Target, a pyrophosphatase: MTLNEMAEQIEAVANRYAQEINITRDDDWYVFKLQEELGELTQKFLMMSNRARQKGFSPEEIRRQFEDEVADTFSLVVLLARHFKVDLETAVDRKWFKYLKE

Starting binder, a 91-residue minibinder: SDDYVDKLFSIVVAIVLGIRNGLPYEVVKEHAKKMAKYIFEIELKNKEVSEKAIKAIDKLFDKYSDEELKKMVKEGKILELGDEVEEFFNQ

Co-folded model of the target and the binder:
């Protein structure tokens, strides 16, 4: 599956979600949701490294929750990029892959 | 419930990031309050929880000055800040 094909499926899920809860995904939504998911990712990281309360979860359950938050965070970056017309491959090539050419 | 508290922690993380990036004290406070409204009132459809979260954020910024928050962030006290906001939220 290409990045573009994955982005299309992620968008379809987000559209269904927005319809179910009757919201409009405006410019602010993408930034606030990304911050929310980053905070949840941070919490699972702290739980996984035994720096926060385990909340009765096993280490394996916490690891799975961490993986889910990584997926959520990635998906929100993809959604944000799509909404603002950011070509991720071009931007990453320009900003990151330039260091491979040096 | 625990779901609301988890989302409050995400707001605390946003506060910490704003302070680390050198954003003005009042800007960080207002951003956190807008984030609470988006999460709790707009998305979760719970105005009462949104108002509680906003009051908890106000209490945090009333308790700690700009310099005190900067010091706590430099010392890595994100969990302590999270506990404070949770306590204010449950009052």
């Amino acid at each position: 599956m290409t990045l573009n094909e994955m982005a299309e499926q992620i968008e379809a899920v987000a559209n269904r979600y927005a319809q179910e809860i009757n919201i409009t995904r405006d410019d602010d939504w993408y930034v606030f949701k990304l911050q929310e998911e980053l905070g949840e990712l941070t919490q699972k990281f702290l739980m996984m490294s035994n720096r926060a309360r385990q909340k009765g979860f096993s280490p394996e359950e916490i690891r799975r929750q961490f993986e889910d938050e990584v997926a959520d965070t990635f998906s929100l970056v993809v959604l944000l990029a799509r909404h603002f017309k950011v070509d991720l491959e071009t931007a990453v090539d320009r900003k990151w892959f330039k260091y491979l050419k040096e | 419930s625990d779901d609301y508290v988890d989302k409050l922690f995400s707001i605390v993380v946003a506060i910490v990031l704003g302070i680390r990036n050198g954003l003005p004290y009042e800007v960080v406070k207002e951003h956190a309050k807008k984030m609470a409204k988006y999460i709790f009132e707009i998305e979760l459809k719970n105005k009462e929880v949104s108002e509680k979260a906003i009051k908890a954020i106000d209490k945090l910024f009333d308790k700690y000055s700009d310099e005190e928050l900067k010091k706590m962030v430099k010392e890595g006290k994100i969990l302590e800040l999270g506990d404070e906001v949770e306590e204010f939220f449950n009052q």

The site is a largely helical face of the target. Aromatic Trp29 and Phe32 lie toward one end, near Tyr17, Ile21 and acidic Asp26 and Asp28. The face continues past Glu36, Gly39, Glu40, Thr42 and Leu46 to a basic loop carrying Arg53 and Lys55. The binder meets it mainly with helices 1 and 2, with helix 5 alongside. All structures and binding outcomes here come from computation, not measurement. Every mutation is in the binder, and each trial is compared with the working design, the best one so far.

## Trial 1: Lys7Asn and Ser10Gln

In helix 1, Lys7 forms salt bridges with target Glu36 and Glu40, while Ser10 hydrogen-bonds to their backbone and sits against target Gly39. The pair of mutations is expected to reduce affinity, and the variant has no reliable pose. Asparagine gives up the complementary charge, and glutamine may be too long for a spot so near the target backbone.

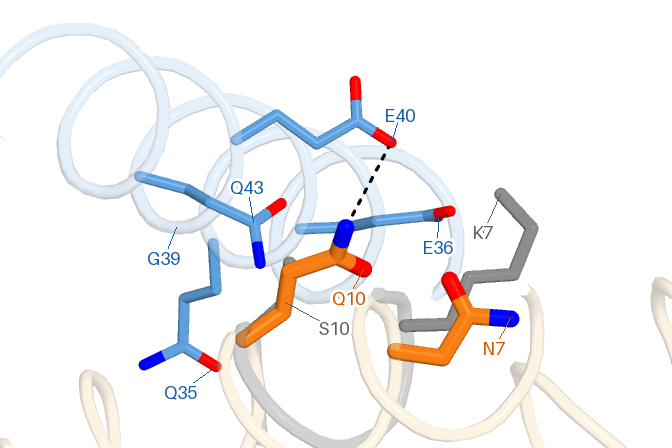
Ser10Gln and Lys7Asn near target Glu36, Gly39 and Glu40, with old side chains gray, new ones orange and target residues blue. Each close-up shows one of several predicted models, with close polar atoms joined by dashes; only those that persist from model to model count as bonds in the text.

## Trial 2: Phe9Tyr, Glu43Gln and Glu86Asp

Phe9 rests against target Gln43, and Glu86 grazes target Arg53. Binder Glu43, in helix 2, hydrogen-bonds to target Tyr17 and Trp29 and pairs with target Lys33. Although the mutations look conservative, the modelled interaction gets much weaker. No dependable complex emerges. Losing the salt bridge to target Lys33 is a plausible cause, but the other changes may contribute.

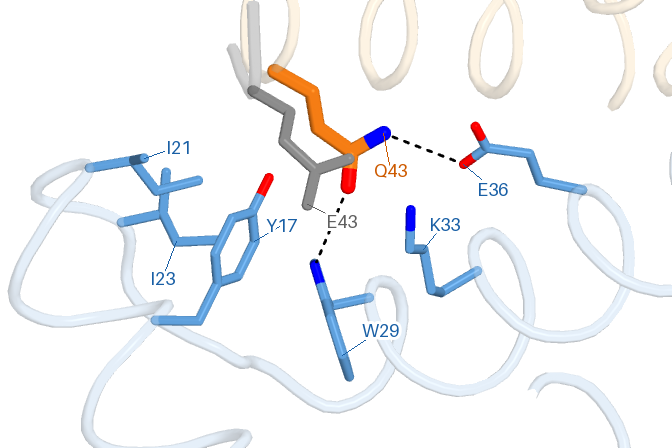
Glu43Gln with target Tyr17, Trp29, Lys33 and Glu36.

## Trial 3: Leu17Thr and Glu86Asn

Binder Leu17 only brushes target Leu38, as Glu86 does target Arg53. Predicted affinity is essentially unchanged, and the working design stays as it is. Neither new residue keeps a steady contact, which suggests that these marginal interactions contribute little at this stage.

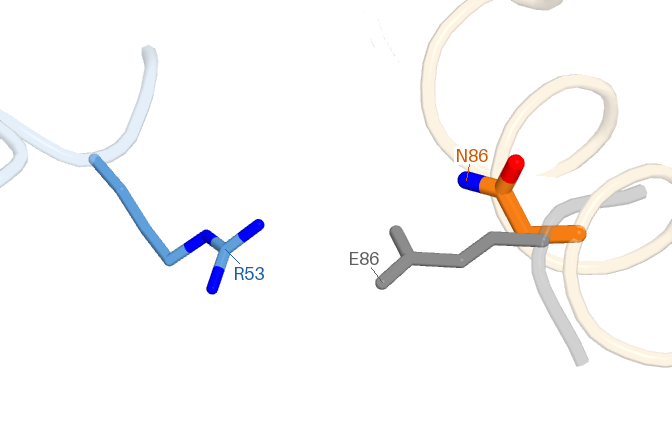
Glu86Asn beside target Arg53.

## Trial 4: Asp6Thr, Met35Lys and Leu79Asp

Asp6 pairs with target Lys55, Met35 lies across target Phe32, Gln35 and Glu36, and Leu79 leans on target Leu46. Together the mutations are expected to reduce affinity sharply, and the binder's placement becomes uncertain. They remove a salt bridge and put charges at two greasy contacts, where shedding water would probably be costly.

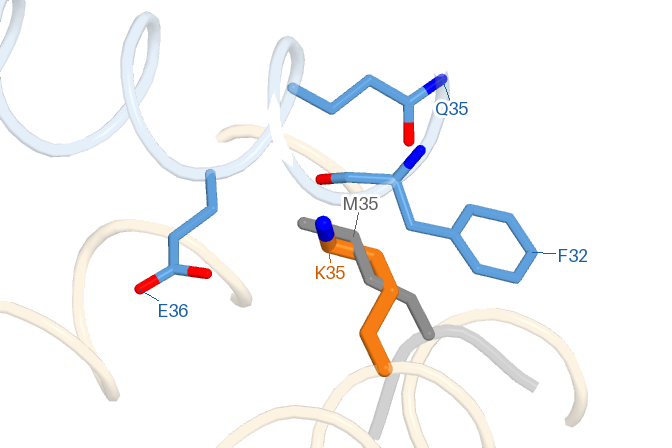
Met35Lys with target Phe32, Gln35 and Glu36.

## Trial 5: Val13His, Ile42Met and Leu79Val

Val13 sits against target Gly39 and Thr42, binder Ile42 skims target Ile23, and Leu79 contacts target Leu46. The modelled interaction gets stronger, and all three mutations enter the working design.

His13 keeps the valine's contacts, reaches target Leu38 and hydrogen-bonds to target Thr42. Met42 still only skims target Ile23, while Val79 lightly touches target Leu46 and Arg51. Histidine's flat, polar ring suits a patch offering both carbon surface and a hydroxyl, so it is the likeliest contributor, though it is not tested alone.

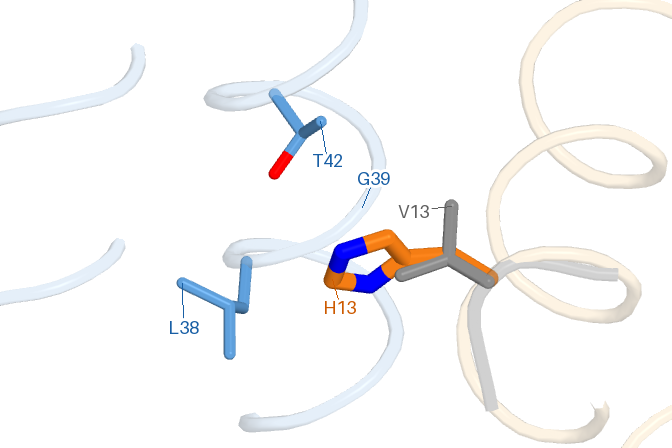
Val13His with target Leu38, Gly39 and Thr42.

## Trial 6: Ala14His, His31Met and Asp83Trp

Ala14 just reaches target Gln35. His31 hydrogen-bonds to that glutamine and lies against target Phe32, and Asp83 forms a salt bridge with target Arg53. A large drop in predicted affinity follows, with no trustworthy pose. Methionine and tryptophan cannot reproduce the polar pairings they replace, and histidine may crowd the space that alanine occupies.

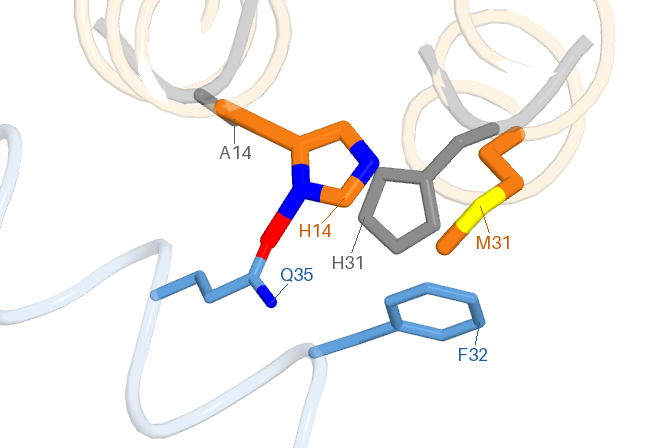
Ala14His and His31Met near target Phe32 and Gln35.

## Trial 7: Ser10Trp, Lys34Ala and Lys45Glu

Ser10 nestles against the target helix at Gly39. Lys34 pairs with target Asp28 and lies along target Phe32, while Lys45, in a loop, hydrogen-bonds to the backbone of target Ile21. The modelled interaction becomes far weaker, and the binder finds no convincing position. Tryptophan probably cannot fit in the serine's place, although losing the two lysines could also matter.

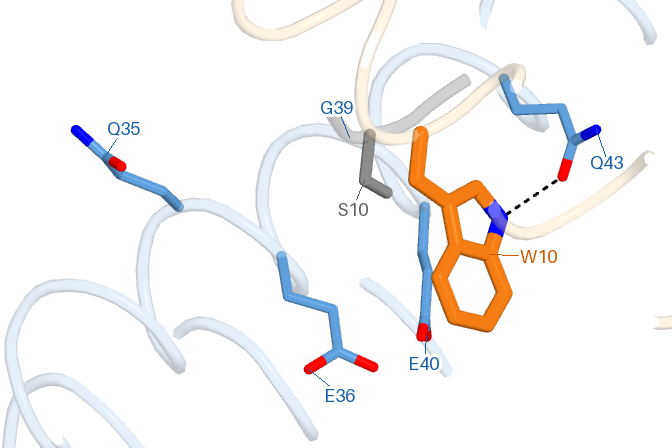
Ser10Trp with target Glu36, Gly39, Glu40 and Gln43.

## Trial 8: Tyr38Arg and Glu43Pro

Binder Tyr38 hydrogen-bonds to target Asp26 and covers target Asp28, Trp29 and Phe32. Binder Glu43 engages target Tyr17, Ile21 and Lys33. These mutations are expected to reduce affinity.

Arg38 makes a salt bridge with target Asp26 but keeps only target Phe32 from the rest of that patch. Pro43 merely grazes target Tyr17 and Ile21. Binder Lys34 and Lys45 also lose their polar contacts, and binder Lys7 comes near the like charge of target Lys33. The new salt bridge apparently cannot repay these losses, and proline may also distort helix 2.

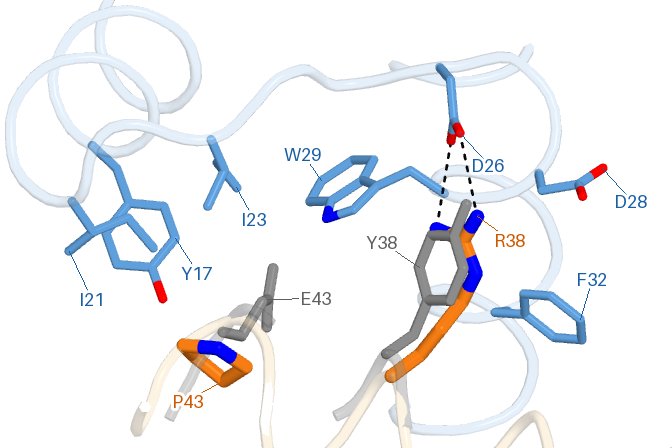
Tyr38Arg and Glu43Pro with target Tyr17, Ile21, Asp26, Trp29 and Phe32.

## Trial 9: Arg20Gln and Ile78Leu

Neither Arg20 in helix 1 nor Ile78 in helix 5 has a steady target contact. Changing them is expected to enhance affinity, and both mutations are kept. Gln20 stays clear of the target, while Leu78 lightly touches target Thr42 and Leu46. Leucine may fill the edge of the interface better, but such faint contacts do not fully explain the gain.

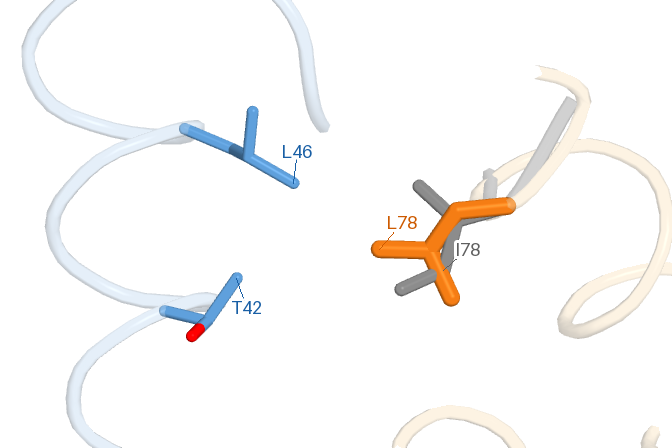
Ile78Leu near target Thr42 and Leu46.

## Trial 10: Phe9Ile, Lys34Arg and Glu86Ile

Phe9 contacts target Gln43, Lys34 engages target Asp28 and Phe32, and Glu86 now forms a salt bridge with target Arg53. The modelled interaction weakens greatly.

Ile9 and Arg34 keep their predecessors' partners, but Ile86 loses the arginine. Binder His13 also slips off target Leu38, while the backbone of binder Asp6 gains a hydrogen bond to target Gln43. The lost salt bridge and altered helix 1 packing may both count, though the contacts hardly account for so large a drop.

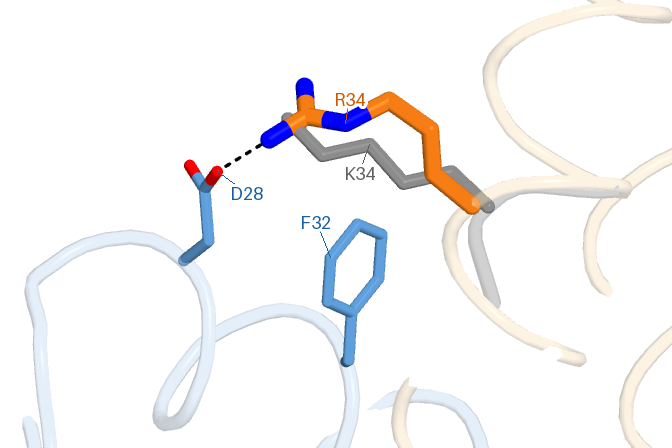
Lys34Arg with target Asp28 and Phe32.

## Trial 11: Tyr38Glu, Asp83Thr and Glu86Asp

Binder Tyr38 spans target Asp26, Asp28, Trp29 and Phe32, and both Asp83 and Glu86 pair with target Arg53. Predicted affinity falls steeply, leaving the pose unresolved. Glutamate replaces an aromatic ring with a negative charge beside two target aspartates, which is likely repulsive. The helix 5 changes may also loosen the hold on the arginine.

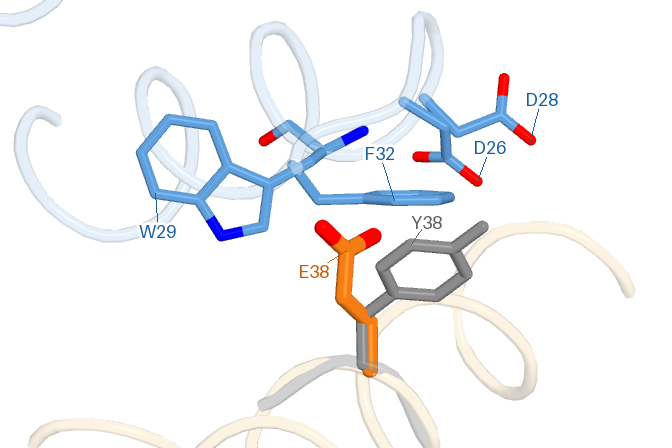
Tyr38Glu, laid onto the earlier design's pose, with target Asp26, Asp28, Trp29 and Phe32.

## Trial 12: Ser10Asn and His13Val

Ser10 hydrogen-bonds to the backbone of target Glu36 and Glu40, and His13 lies against target Leu38, Gly39 and Thr42. With asparagine and the original valine in their places, the modelled interaction gets weaker.

Asn10 hydrogen-bonds to target Glu40 and Gln43 but loses the backbone bond to target Glu36. Val13 falls short of target Leu38, and binder Tyr38 and Glu43 each lose some packing. Added hydrogen bonds need not mean a better fit: asparagine may shift the binder, valine may leave a gap, or both.

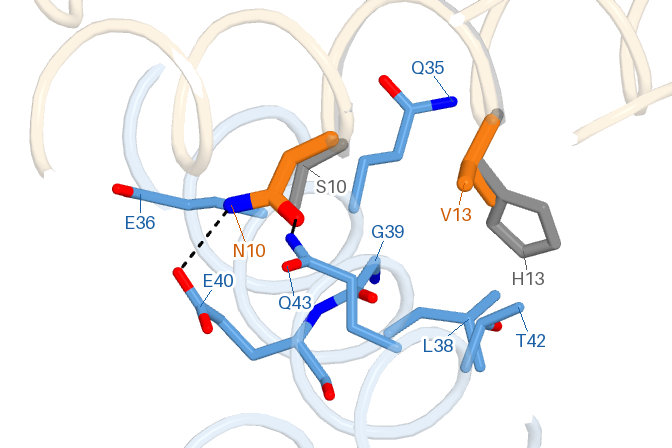
Ser10Asn and His13Val with target Glu36, Leu38, Gly39, Glu40, Thr42 and Gln43.

## Trial 13: Phe9Tyr, His13Tyr and Met35Gln

Phe9 and His13 cover the target helix from Leu38 to Gln43, while Met35 lies over target Phe32, Gln35 and Glu36. The set is expected to reduce affinity greatly, and no reliable binding mode appears. The larger tyrosines may crowd helix 1 away from the target, and glutamine is probably a poorer partner than methionine for an aromatic ring.

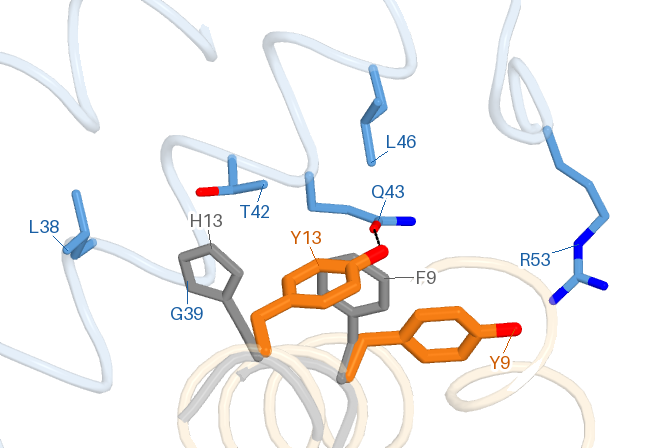
His13Tyr and Phe9Tyr with target Leu38, Gly39, Thr42 and Gln43.

## Trial 14: Asp6Arg, Ser10Lys and His13Phe

Along helix 1, Asp6 pairs with target Lys55, and Ser10 and His13 both touch target Gly39. Here the modelled interaction is much weaker, with the docking left in doubt. Arginine would face a like charge. Glycine has no side chain and lets helices approach closely, so added bulk at binder positions 10 and 13 may push them apart.

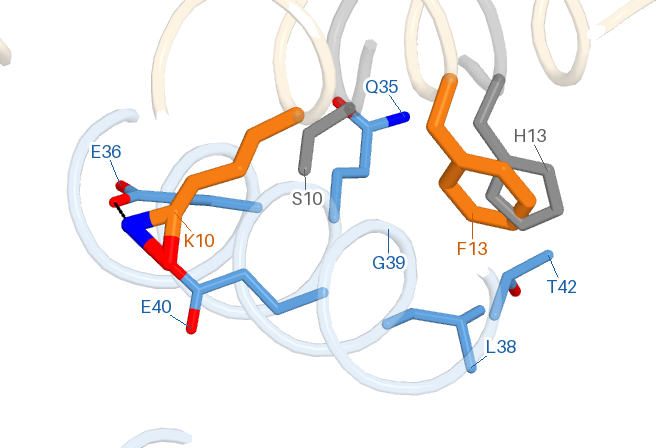
Ser10Lys and His13Phe with target Glu36, Leu38, Gly39, Glu40 and Thr42.

## Trial 15: Asp3Trp, Phe9Thr and Lys45Asn

Asp3 has no steady partner, Phe9 rests on target Gln43, and Lys45 reaches the backbone of target Ile21. Predicted affinity drops heavily, and the complex cannot be placed with confidence. Threonine offers much less packing surface than phenylalanine, and asparagine may be too short to replace the lysine, so the binder could lose its grip in two places.

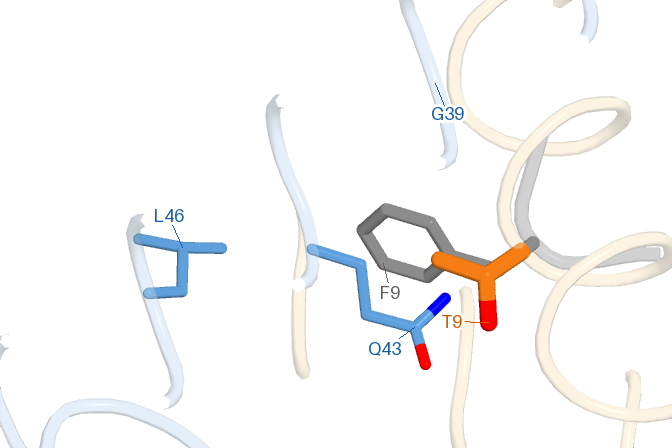
Phe9Thr near target Gly39, Gln43 and Leu46.

## Trial 16: Tyr4Asp, Val5Glu and Ile39Thr

Tyr4 and Val5 make no lasting target contact, while binder Ile39 presses against target Glu36. The mutations are expected to enhance affinity, and all three join the working design.

Asp4 and Glu5 remain off the interface, and Thr39 only grazes target Glu36, so direct contacts do not explain the gain. Acidic residues often stabilize the start of a helix, and a smaller, polar threonine may be a better neighbour for the glutamate.

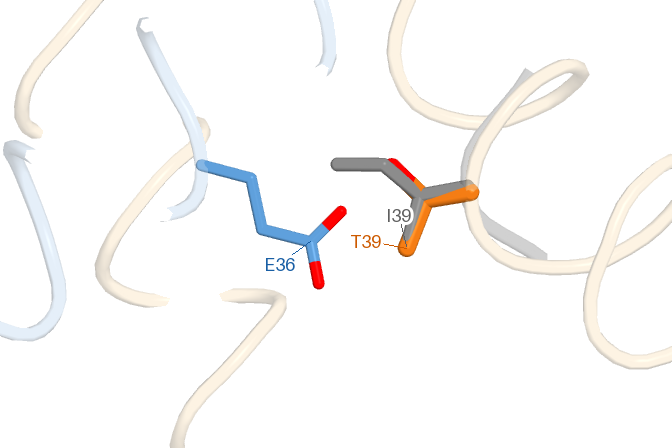
Ile39Thr beside target Glu36.

## Trial 17: Asp6Asn, Lys34Phe and Glu86Gln

Asp6 now forms salt bridges with target Lys44 and Lys55. Lys34 pairs with target Asp28, and Glu86 with target Arg53. Removing these charges makes the modelled interaction far weaker.

Asn6 simply rests against target Glu40, Phe34 keeps only the contact with target Phe32, and Gln86 has no steady partner. Binder Lys7 also loses target Glu40, and binder Met35 loses target Phe32 and Glu36. The charge pairs probably help seat the binder collectively, since contacts beyond the mutated positions go with them.

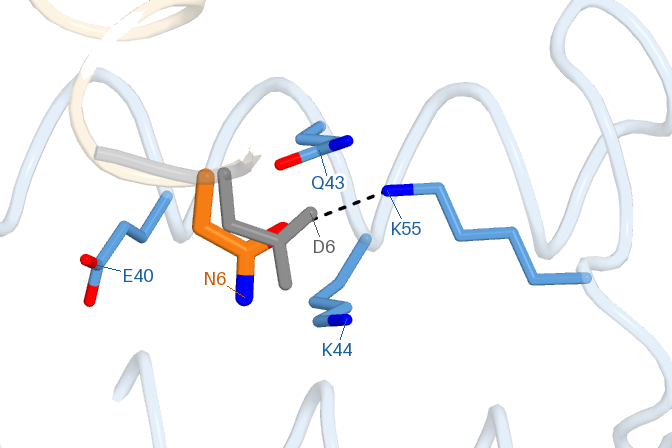
Asp6Asn with target Glu40, Gln43, Lys44 and Lys55.

## What the target wants

The best design is the working design from trial 16: SDDDEDKLFSIVHAIVLGIQNGLPYEVVKEHAKKMAKYTFEMELKNKEVSEKAIKAIDKLFDKYSDEELKKMVKEGKLVELGDEVEEFFNQ

It carries Tyr4Asp, Val5Glu, Val13His, Arg20Gln, Ile39Thr, Ile42Met, Ile78Leu and Leu79Val. Its predicted binding is far stronger than the starting binder's, and its modelled interface is confident, with Met42 now resting on target Trp29.

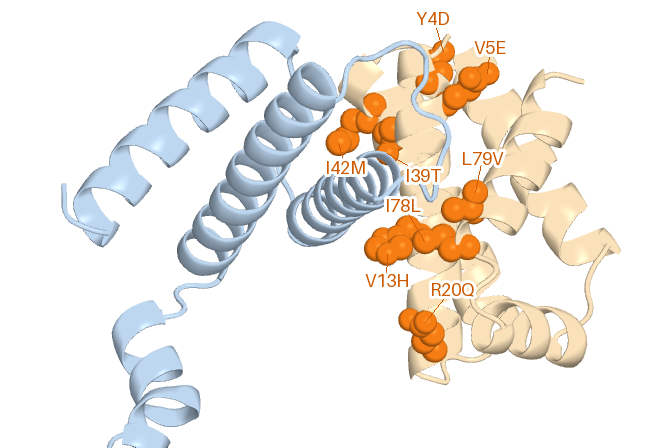
The whole final complex, with the target pale blue, the binder pale orange and side chains that differ from the start as orange spheres.

Because mutations come in groups, the preferences at single positions are inferences. On binder helix 1, the predictions favor a small Ser10 against the target backbone near Gly39, flanked by Phe9 on target Gln43 and His13 on target Leu38 and Thr42. On helix 2, they favor His31, Met35 and Tyr38 around target Phe32, with the tyrosine also reaching target Trp29 and Asp26.

They also favor matched charges around this core: binder Asp6 for target Lys44 and Lys55, Lys7 for target Glu36 and Glu40, Lys34 for target Asp28, and Glu43 for target Lys33. Binder Lys45 holds the backbone of target Ile21, and Asp83 and Glu86 meet target Arg53, although Glu86 appears dispensable while it only grazes that residue.

The predictions argue against enlarging binder position 10, putting bigger rings at 13, replacing Phe9, charging the packing positions 35, 38 and 79, or removing established salt bridges. They favor keeping that core and varying its margins, where a change can help without adding an obvious contact.